User: The target is the protein-export protein SecB: MANKDIKEIKFSIKRIYVKDSSFESPQAPKVFSDVTSAPKIGFNLNTNILNISDTSHEVTIEISVKAELENKVVYLAEIKQAGMFDIEGASGEIMQRFLNVNCLEIIFPYARENVSALIQKGGFPPLFLAPIDFNALFMQEIEKRKKKN
The starting minibinder, our first template, is: DNFGYNIKQVELDYDPETGRRVFLMLVRARVGDDEWYNVVLEAVSYDEDGEYDYEADWVEISEEEYELLEELMQ

The predicted pose of the binder on its target:
């Protein structure tokens, strides 16, 4: 048997919730009559981590989607999707891995679904959002930090 | 300090015959006072079994290159 000195990490999801949800369709209703081509879709995502305590954290994904046609905004959708997580027994790089890989992987599908629902409620077709490999993002940053040191 | 990401994404191509989509991702990562920049070319498609699949090429870029690409994506 390995040994009892191996540090056990306890990870639990306490809450998943929306902090902000907004949708604007400034060209409605005329946009529904005047569609001549598919609008250009821009996607922007930000992450944010709030340390509530050494073991309790709020992780937030902010997604905005802007649809434009001929330099006019067709719609703008925004979701701030959060989760509260308890993470015991982790520190340093291991803690950052939980926060920036595991937590983001858990909350991103909720954010994706919520932003898609906003767009559909606005009368527009579903949006395909490309997957994001949060593990690859994290590993890329860890590799850069090793070279810098 | 915690890691933080900003990711901008735009679809570059869509092949309706195969369902293949190509995305450009512009990534800014922050840890404390340090920032790193990447551009990612991501292709998403169905494989021969109809299952979803993807691949990505990652290229580290400078802040100057990031700002130029950010401007072009707007």

Model: All structures and changes in binding discussed here are computed, and none has been checked by measurement.

User: Take binder mutations D1E, N2Q, K8E and Q74V. On SecB, N2 touches I49 and hydrogen-bonds to N51 and Q96, K8 bonds to N44, and D1 and Q74 graze Q96 and K40. Does this variant retain, exceed or fall short of the template's binding?

Model: It is predicted to fall short. E1 gains a salt bridge with target R145 and V74 a backbone bond to K40, but Q2 bonds only to the I49 backbone and E8 loses N44. The lost hydrogen bonds may outweigh the gains.

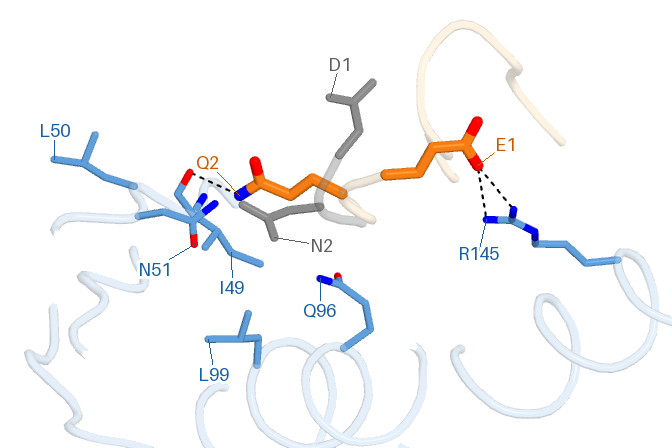
Binder N2Q and D1E near target I49, N51, Q96 and R145, with old side chains gray, new ones orange and target residues blue. In every panel, a dashed line is a polar contact in that particular model; the text counts only contacts that most of the models share.

User: Binder Y5 pairs backbones with target T47 and rests against N100, L104 and L137, while E42 skims A130 and P131. Do Y5F and E42Q improve complementarity?

Model: Yes, predicted binding improves, and this becomes the template. F5 keeps those contacts and adds target F138, and Q42 bonds to the P131 backbone. The largely nonpolar site may favor a ring without a hydroxyl, and an amide can donate a hydrogen bond where a carboxylate cannot. Either could be responsible.

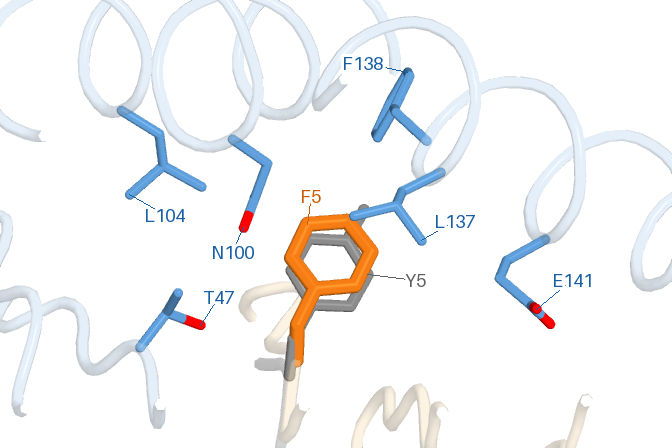
Y5F among target T47, N100, L104, L137 and F138.

User: D1 grazes target Q96, and N6, in the binder's first strand, hydrogen-bonds to N44, N46 and the L45 backbone. If the template acquires D1E and N6I, which way does binding move?

Model: Most likely far downward. E1 makes a backbone bond to Q96, but I6 only brushes L45 and N46. Isoleucine's side chain cannot hydrogen-bond to the target's asparagines, which is the likelier cause.

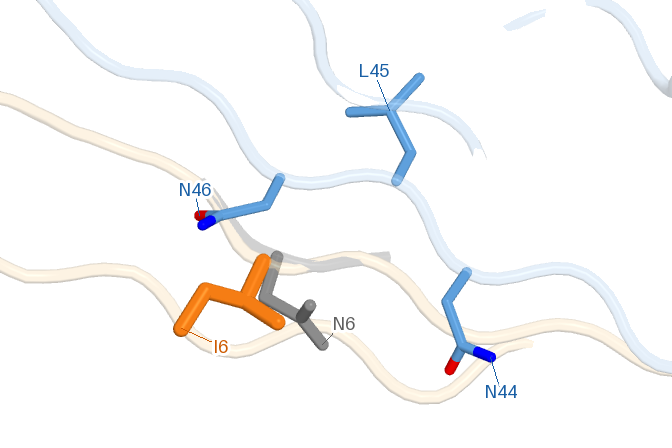
N6I beside target N44, L45 and N46.

User: The binder's F5 ring lies against target T47, N100, L104, L137 and F138. Does F5M gain or lose affinity?

Model: It loses a great deal of predicted affinity. M5 still pairs with T47 but packs only against F134 and L137, and binder N2 and F3 lose hydrogen bonds. A flexible chain probably braces this region less well than a flat ring.

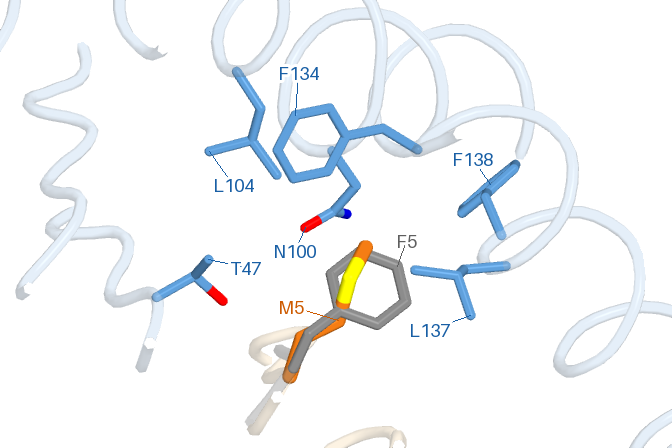
F5M near target T47, F134, L137 and F138.

User: F3, in the binder's opening loop, contacts target Q96, N100, F138, E141 and I142. Would F3I be preferred over the template?

Model: Yes, it is predicted to bind better and becomes the template. I3 keeps a backbone bond to Q96 and packs against F138 and E141, while binder I7 reaches target L137. With position 3 touching less than before, the contacts do not readily explain the gain.

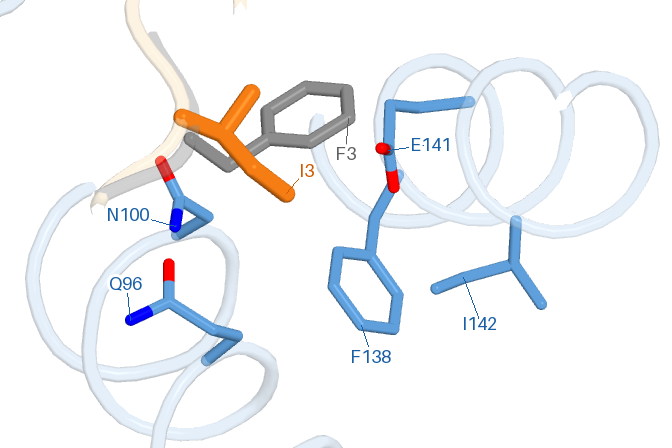
F3I near target Q96, F138 and E141.

User: Binder G4 and M25 lightly touch target T47 and I132, respectively. How does a variant with G4N and M25F compare?

Model: It falls far short in the prediction. N4 packs against T47 and bonds to the I49 backbone, but F25 finds no stable contact, and binder F23, W36 and Q42 each lose one. The bulky ring may disturb the binder's sheet, though neither mutation is isolated.

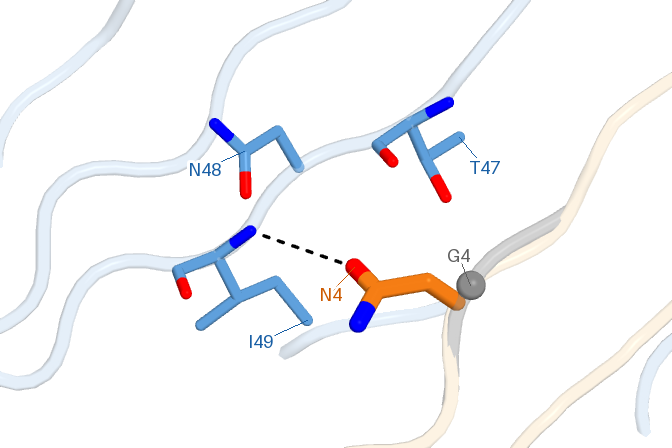
G4N beside target T47, N48 and I49.

User: Binder I3 packs against target F138 and E141, F5 against N100 and L137, and Q42 bonds to P131; A43 has no lasting contact. Do I3F, F5Y, Q42E and A43V improve the fit?

Model: No, modelled binding worsens sharply. F3 and Y5 touch more of the target, but E42 loses the P131 bond and V43 stays out of contact. Undoing the earlier favorable mutations probably contributes, and A43V may add a cost of its own.

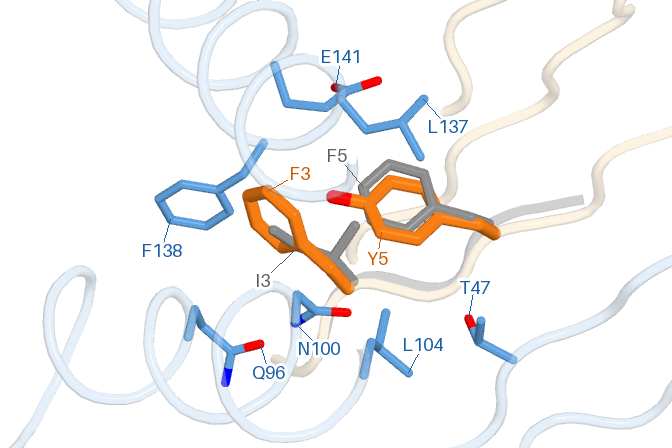
F5Y and I3F near target N100, L104, L137 and F138.

User: Binder Y54 hydrogen-bonds to target D133, E60 forms a salt bridge with K144, and G4 and M25 make glancing contacts. Where would G4A, M25A, Y54E and E60K take binding?

Model: Steeply downward, most likely, and the binder shifts position. A4 barely meets the target, A25 and E54 have no steady partner, and K60 sits near target K147. Putting like charges near D133 and the lysines plausibly causes repulsion.

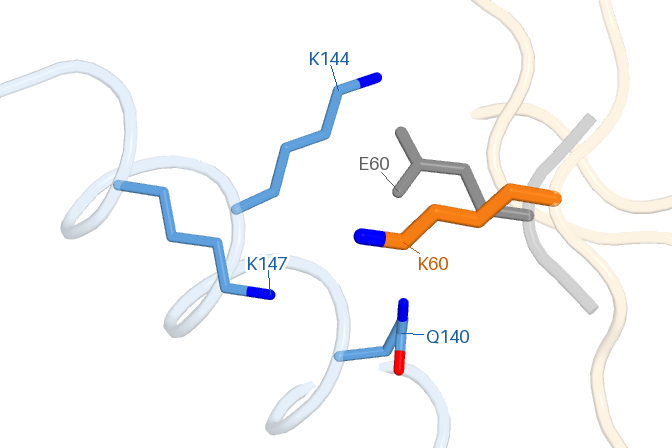
E60K near target K144 and K147.

User: F5 pairs with target T47 and packs against N100 and L137. Does F5A gain or lose affinity?

Model: It loses predicted affinity. The binder slides so that A5 pairs with target L45, and binder N2 loses its bonds to N51 and Q96. The ring seems to keep the strands in register, although the contacts leave unclear why alanine costs less than methionine did.

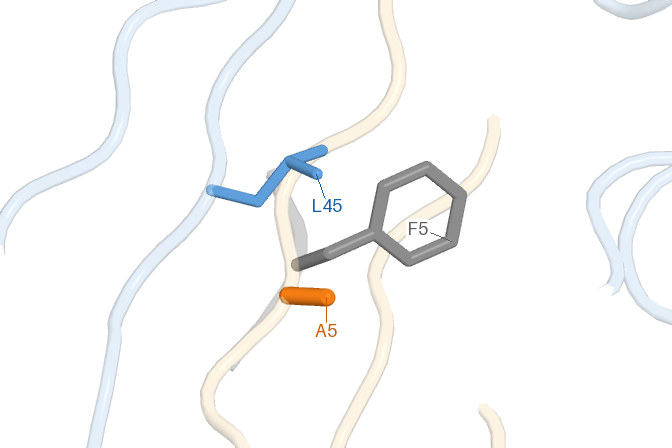
F5A beside target L45, with the old binder overlaid on the new pose.

User: Binder G4 grazes target T47, W36 lies against E141 and K144, W58 covers A136, L137 and Q140, and Q74's backbone bonds to K40. Would a variant with G4N, W36T, W58I and Q74F be preferred?

Model: Yes, it is expected to bind better and becomes the template. N4 bonds to target N48 and the T47 backbone, T36 bonds to E141, I58 packs against A136 and Q140, and F74 keeps the K40 bond. Binder Y37 and N38 also gain bonds to target K144. Smaller side chains may suit this polar helix face, but the credit cannot be divided. G4N's presence here points to M25F as the earlier problem.

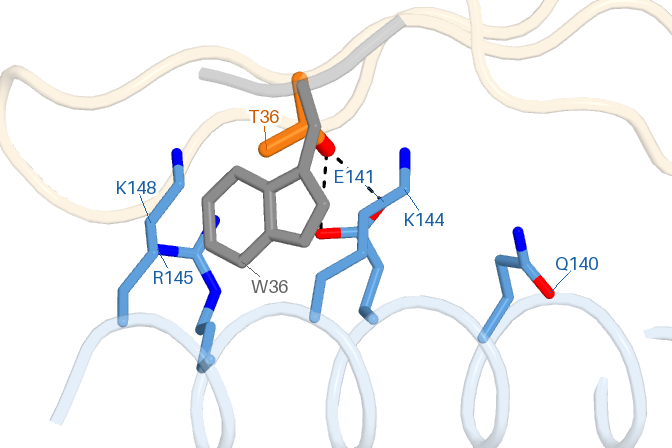
W36T near target E141, K144 and R145.

User: Binder D34 forms a salt bridge with target R145, and N38 hydrogen-bonds to Q140 and K144. Does a variant with D34E and N38L retain the template's binding?

Model: It is predicted to retain it, so the template stays. E34 switches to target K148, and L38 packs against Q140. One salt bridge replaces another, and packing may offset the lost hydrogen bonds.

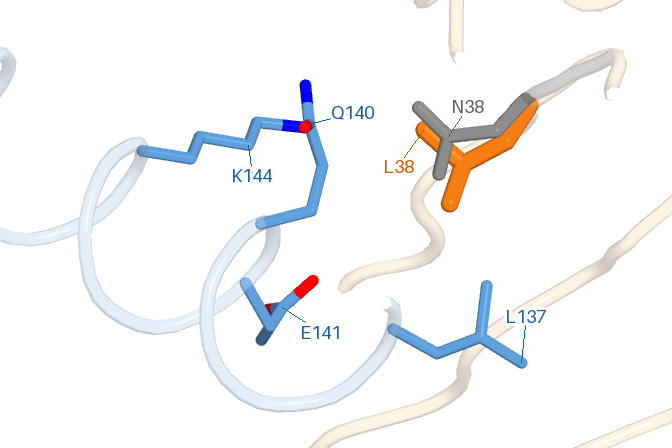
N38L near target Q140 and K144.

User: Binder I7 and Q9 pair with target L45 and F43, with I7 also touching I132. A29 skims E141 and R145, and V40 skims L137. Do I7R, Q9V, A29H and V40W improve complementarity?

Model: No, predicted binding is much worse, and no reliable bound structure emerges from which to read contacts. A charged arginine at the nonpolar site by L45 and I132 is one suspect among the four.

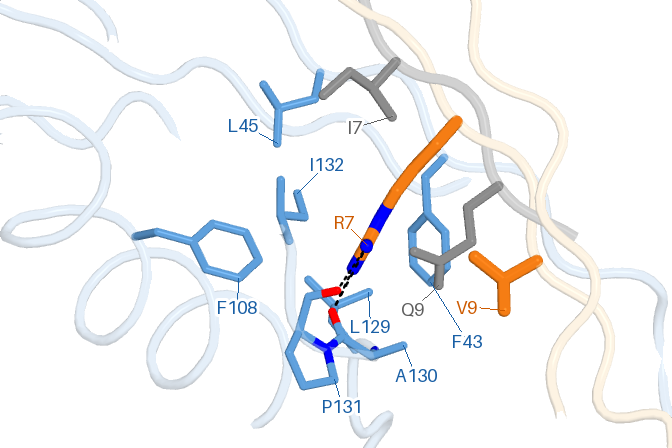
I7R and Q9V near target F43, L45 and I132.

User: A29, in the binder's second strand, only just reaches target E141 and R145. Which way would A29I move binding?

Model: Probably nowhere, and the template is kept. I29 packs against E141, while binder N2, Y37 and N38 each lose a hydrogen bond. There appears to be room here, but little reward for filling it.

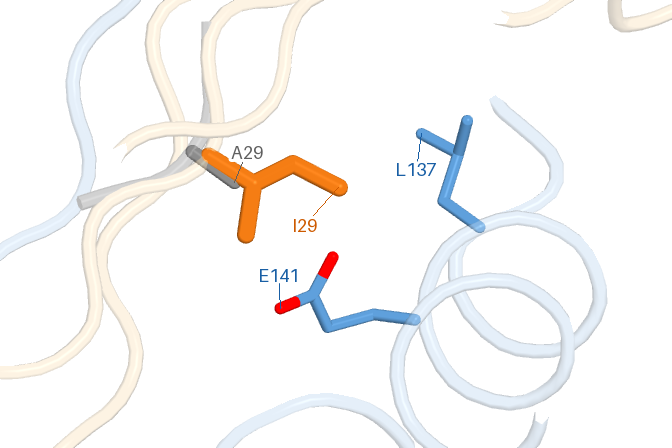
A29I near target L137 and E141.

User: Binder I3 touches target N100 and F138, F5 touches N100 and L137, N38 bonds to Q140 and K144, and I58 touches A136 and Q140. Do I3F, F5W, N38L and I58W together gain or lose affinity?

Model: Neither; computed affinity is conserved, and the template stays. F3 spreads across more of the target, W5 keeps the T47 pairing and bonds to N100, L38 meets Q140, and W58 packs only against A136. Position 5 seems to accept a larger aromatic, though opposing effects could be cancelling.

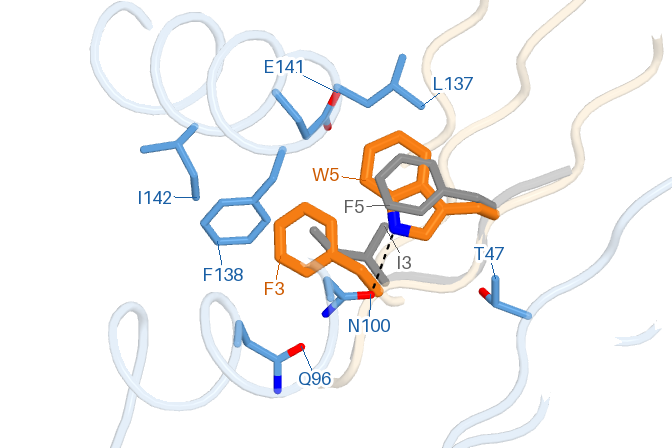
F5W and I3F near target T47, N100, L137 and F138.

User: Binder N2 bonds to target N51 and Q96, and T36 to E141. F23 packs against F128 and A130, and V27 against L137. Would a variant with N2I, F23Y, V27I and T36I be preferred?

Model: No, the template is predicted to bind far better. I2 and I36 keep packing against I49 and K144 but lose their hydrogen bonds, Y23 loses F128, and I27 still meets L137. Leaving polar target groups without partners is a plausible cause.

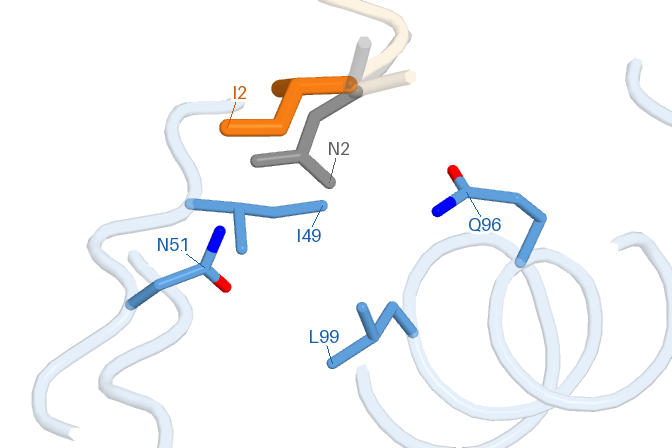
N2I near target I49, N51 and Q96.

User: Binder N2 bonds to target N51 and Q96, N6 bonds to N44 and N46, and F5 and I7 pair with T47 and L45. How does a variant with N2K, F5Y, N6D and I7D compare?

Model: It falls far short in the model. The strand slips by two residues, pairing Y5 with target L45 and D7 with F43, while K2 meets T47 and D6 bonds only to N44. Aspartate probably cannot occupy the nonpolar site I7 filled, though the other mutations may contribute.

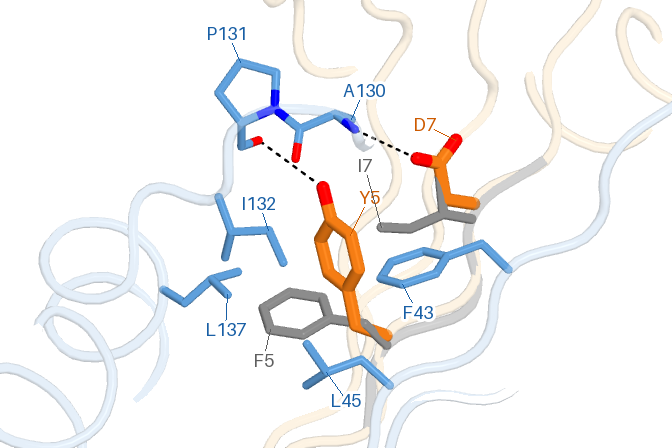
F5Y and I7D near target F43, L45 and L137, with the old binder overlaid on the new pose.

User: Binder N4 bonds to target T47 and N48, K8 brushes F43 and N44, Y52 packs against F128 and P131, and F74's backbone bonds to K40. Do N4F, K8Y, Y52L and F74A improve the fit?

Model: No, predicted binding worsens. F4 exchanges hydrogen bonds for packing against N48 and I49, and L52 has no stable contact, while Y8 and A74 behave like their predecessors. The losses at positions 4 and 52 are the likelier causes.

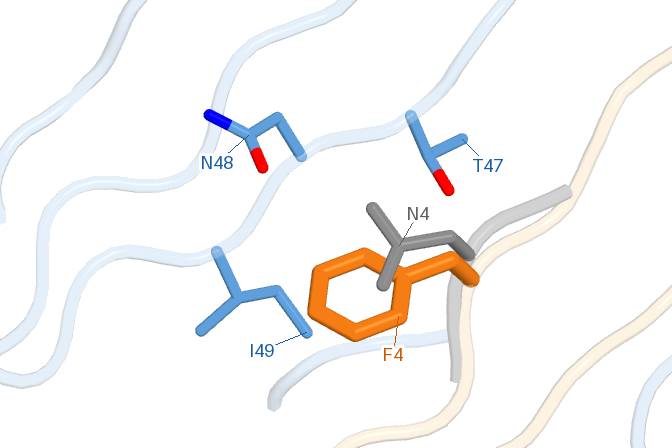
N4F beside target T47, N48 and I49.

User: Binder D34 pairs with target R145, and F74's backbone bonds to K40. Where would D34E and F74Q move binding?

Model: It probably stays flat, leaving the template in place. E34 again bridges to target K148, and Q74 keeps the K40 bond. Because that bond uses the binder's backbone, the side chain at 74 seems to matter little.

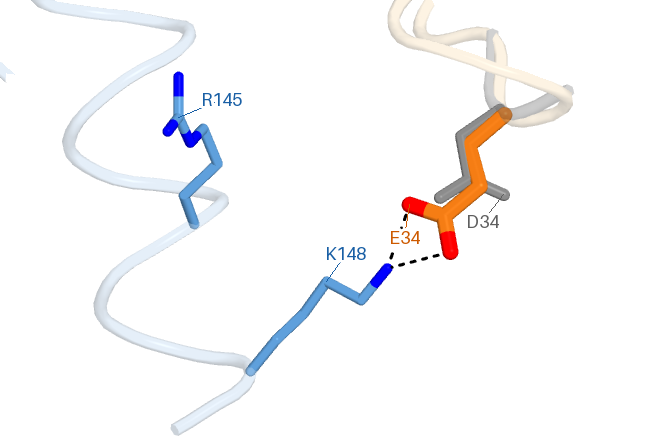
D34E near target R145 and K148.

User: Binder N38 hydrogen-bonds to target Q140 and K144. Does N38L alone gain or lose affinity?

Model: Neither; predicted affinity holds, as does the template. L38 packs against Q140, and binder I3, F5 and V31 gain packing. The asparagine's bonds appear replaceable, perhaps because water competes for such polar partners.

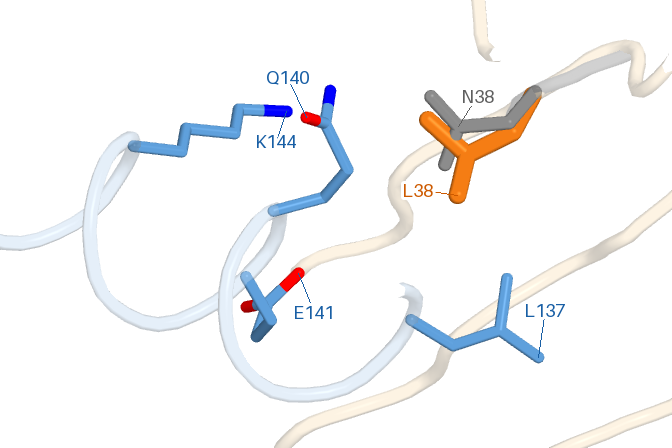
N38L near target Q140 and K144.

User: Which design is best overall, and what does SecB want from a binder?

Model: The best carries F3I, G4N, Y5F, W36T, E42Q, W58I and Q74F. It is predicted to bind far better than the start, with a confidently modelled interface: DNINFNIKQVELDYDPETGRRVFLMLVRARVGDDETYNVVLQAVSYDEDGEYDYEADIVEISEEEYELLEELMF

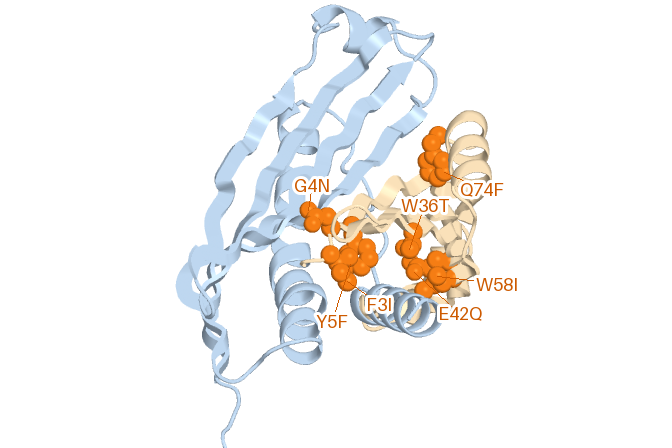
The whole final complex, with SecB pale blue, the binder pale orange and side chains that differ from the start as orange spheres.

The predictions favor a binder strand that pairs its positions 5, 7 and 9 with target T47, L45 and F43. Position 5 wants an aromatic ring, such as phenylalanine, against target L137. Isoleucine beats phenylalanine at 3 when changed alone. Combined mutations suggest keeping 7 hydrophobic and keeping asparagines at 2, 4 and 6 to bond with the target's polar groups.

They also support binder F23 and Y52 against target F128, Q42 bonding to P131, and Y54 by D133. Along the target helix, a small polar residue at 36 suits E141, and acids at 34 and 60 suit the basic residues. Positions 38 and 74 look tolerant, and 29 accepts isoleucine.

They disfavor methionine or alanine at 5 and, less certainly, a charge at 7, replacing M25, or placing like charges near target D133, K144 and K147.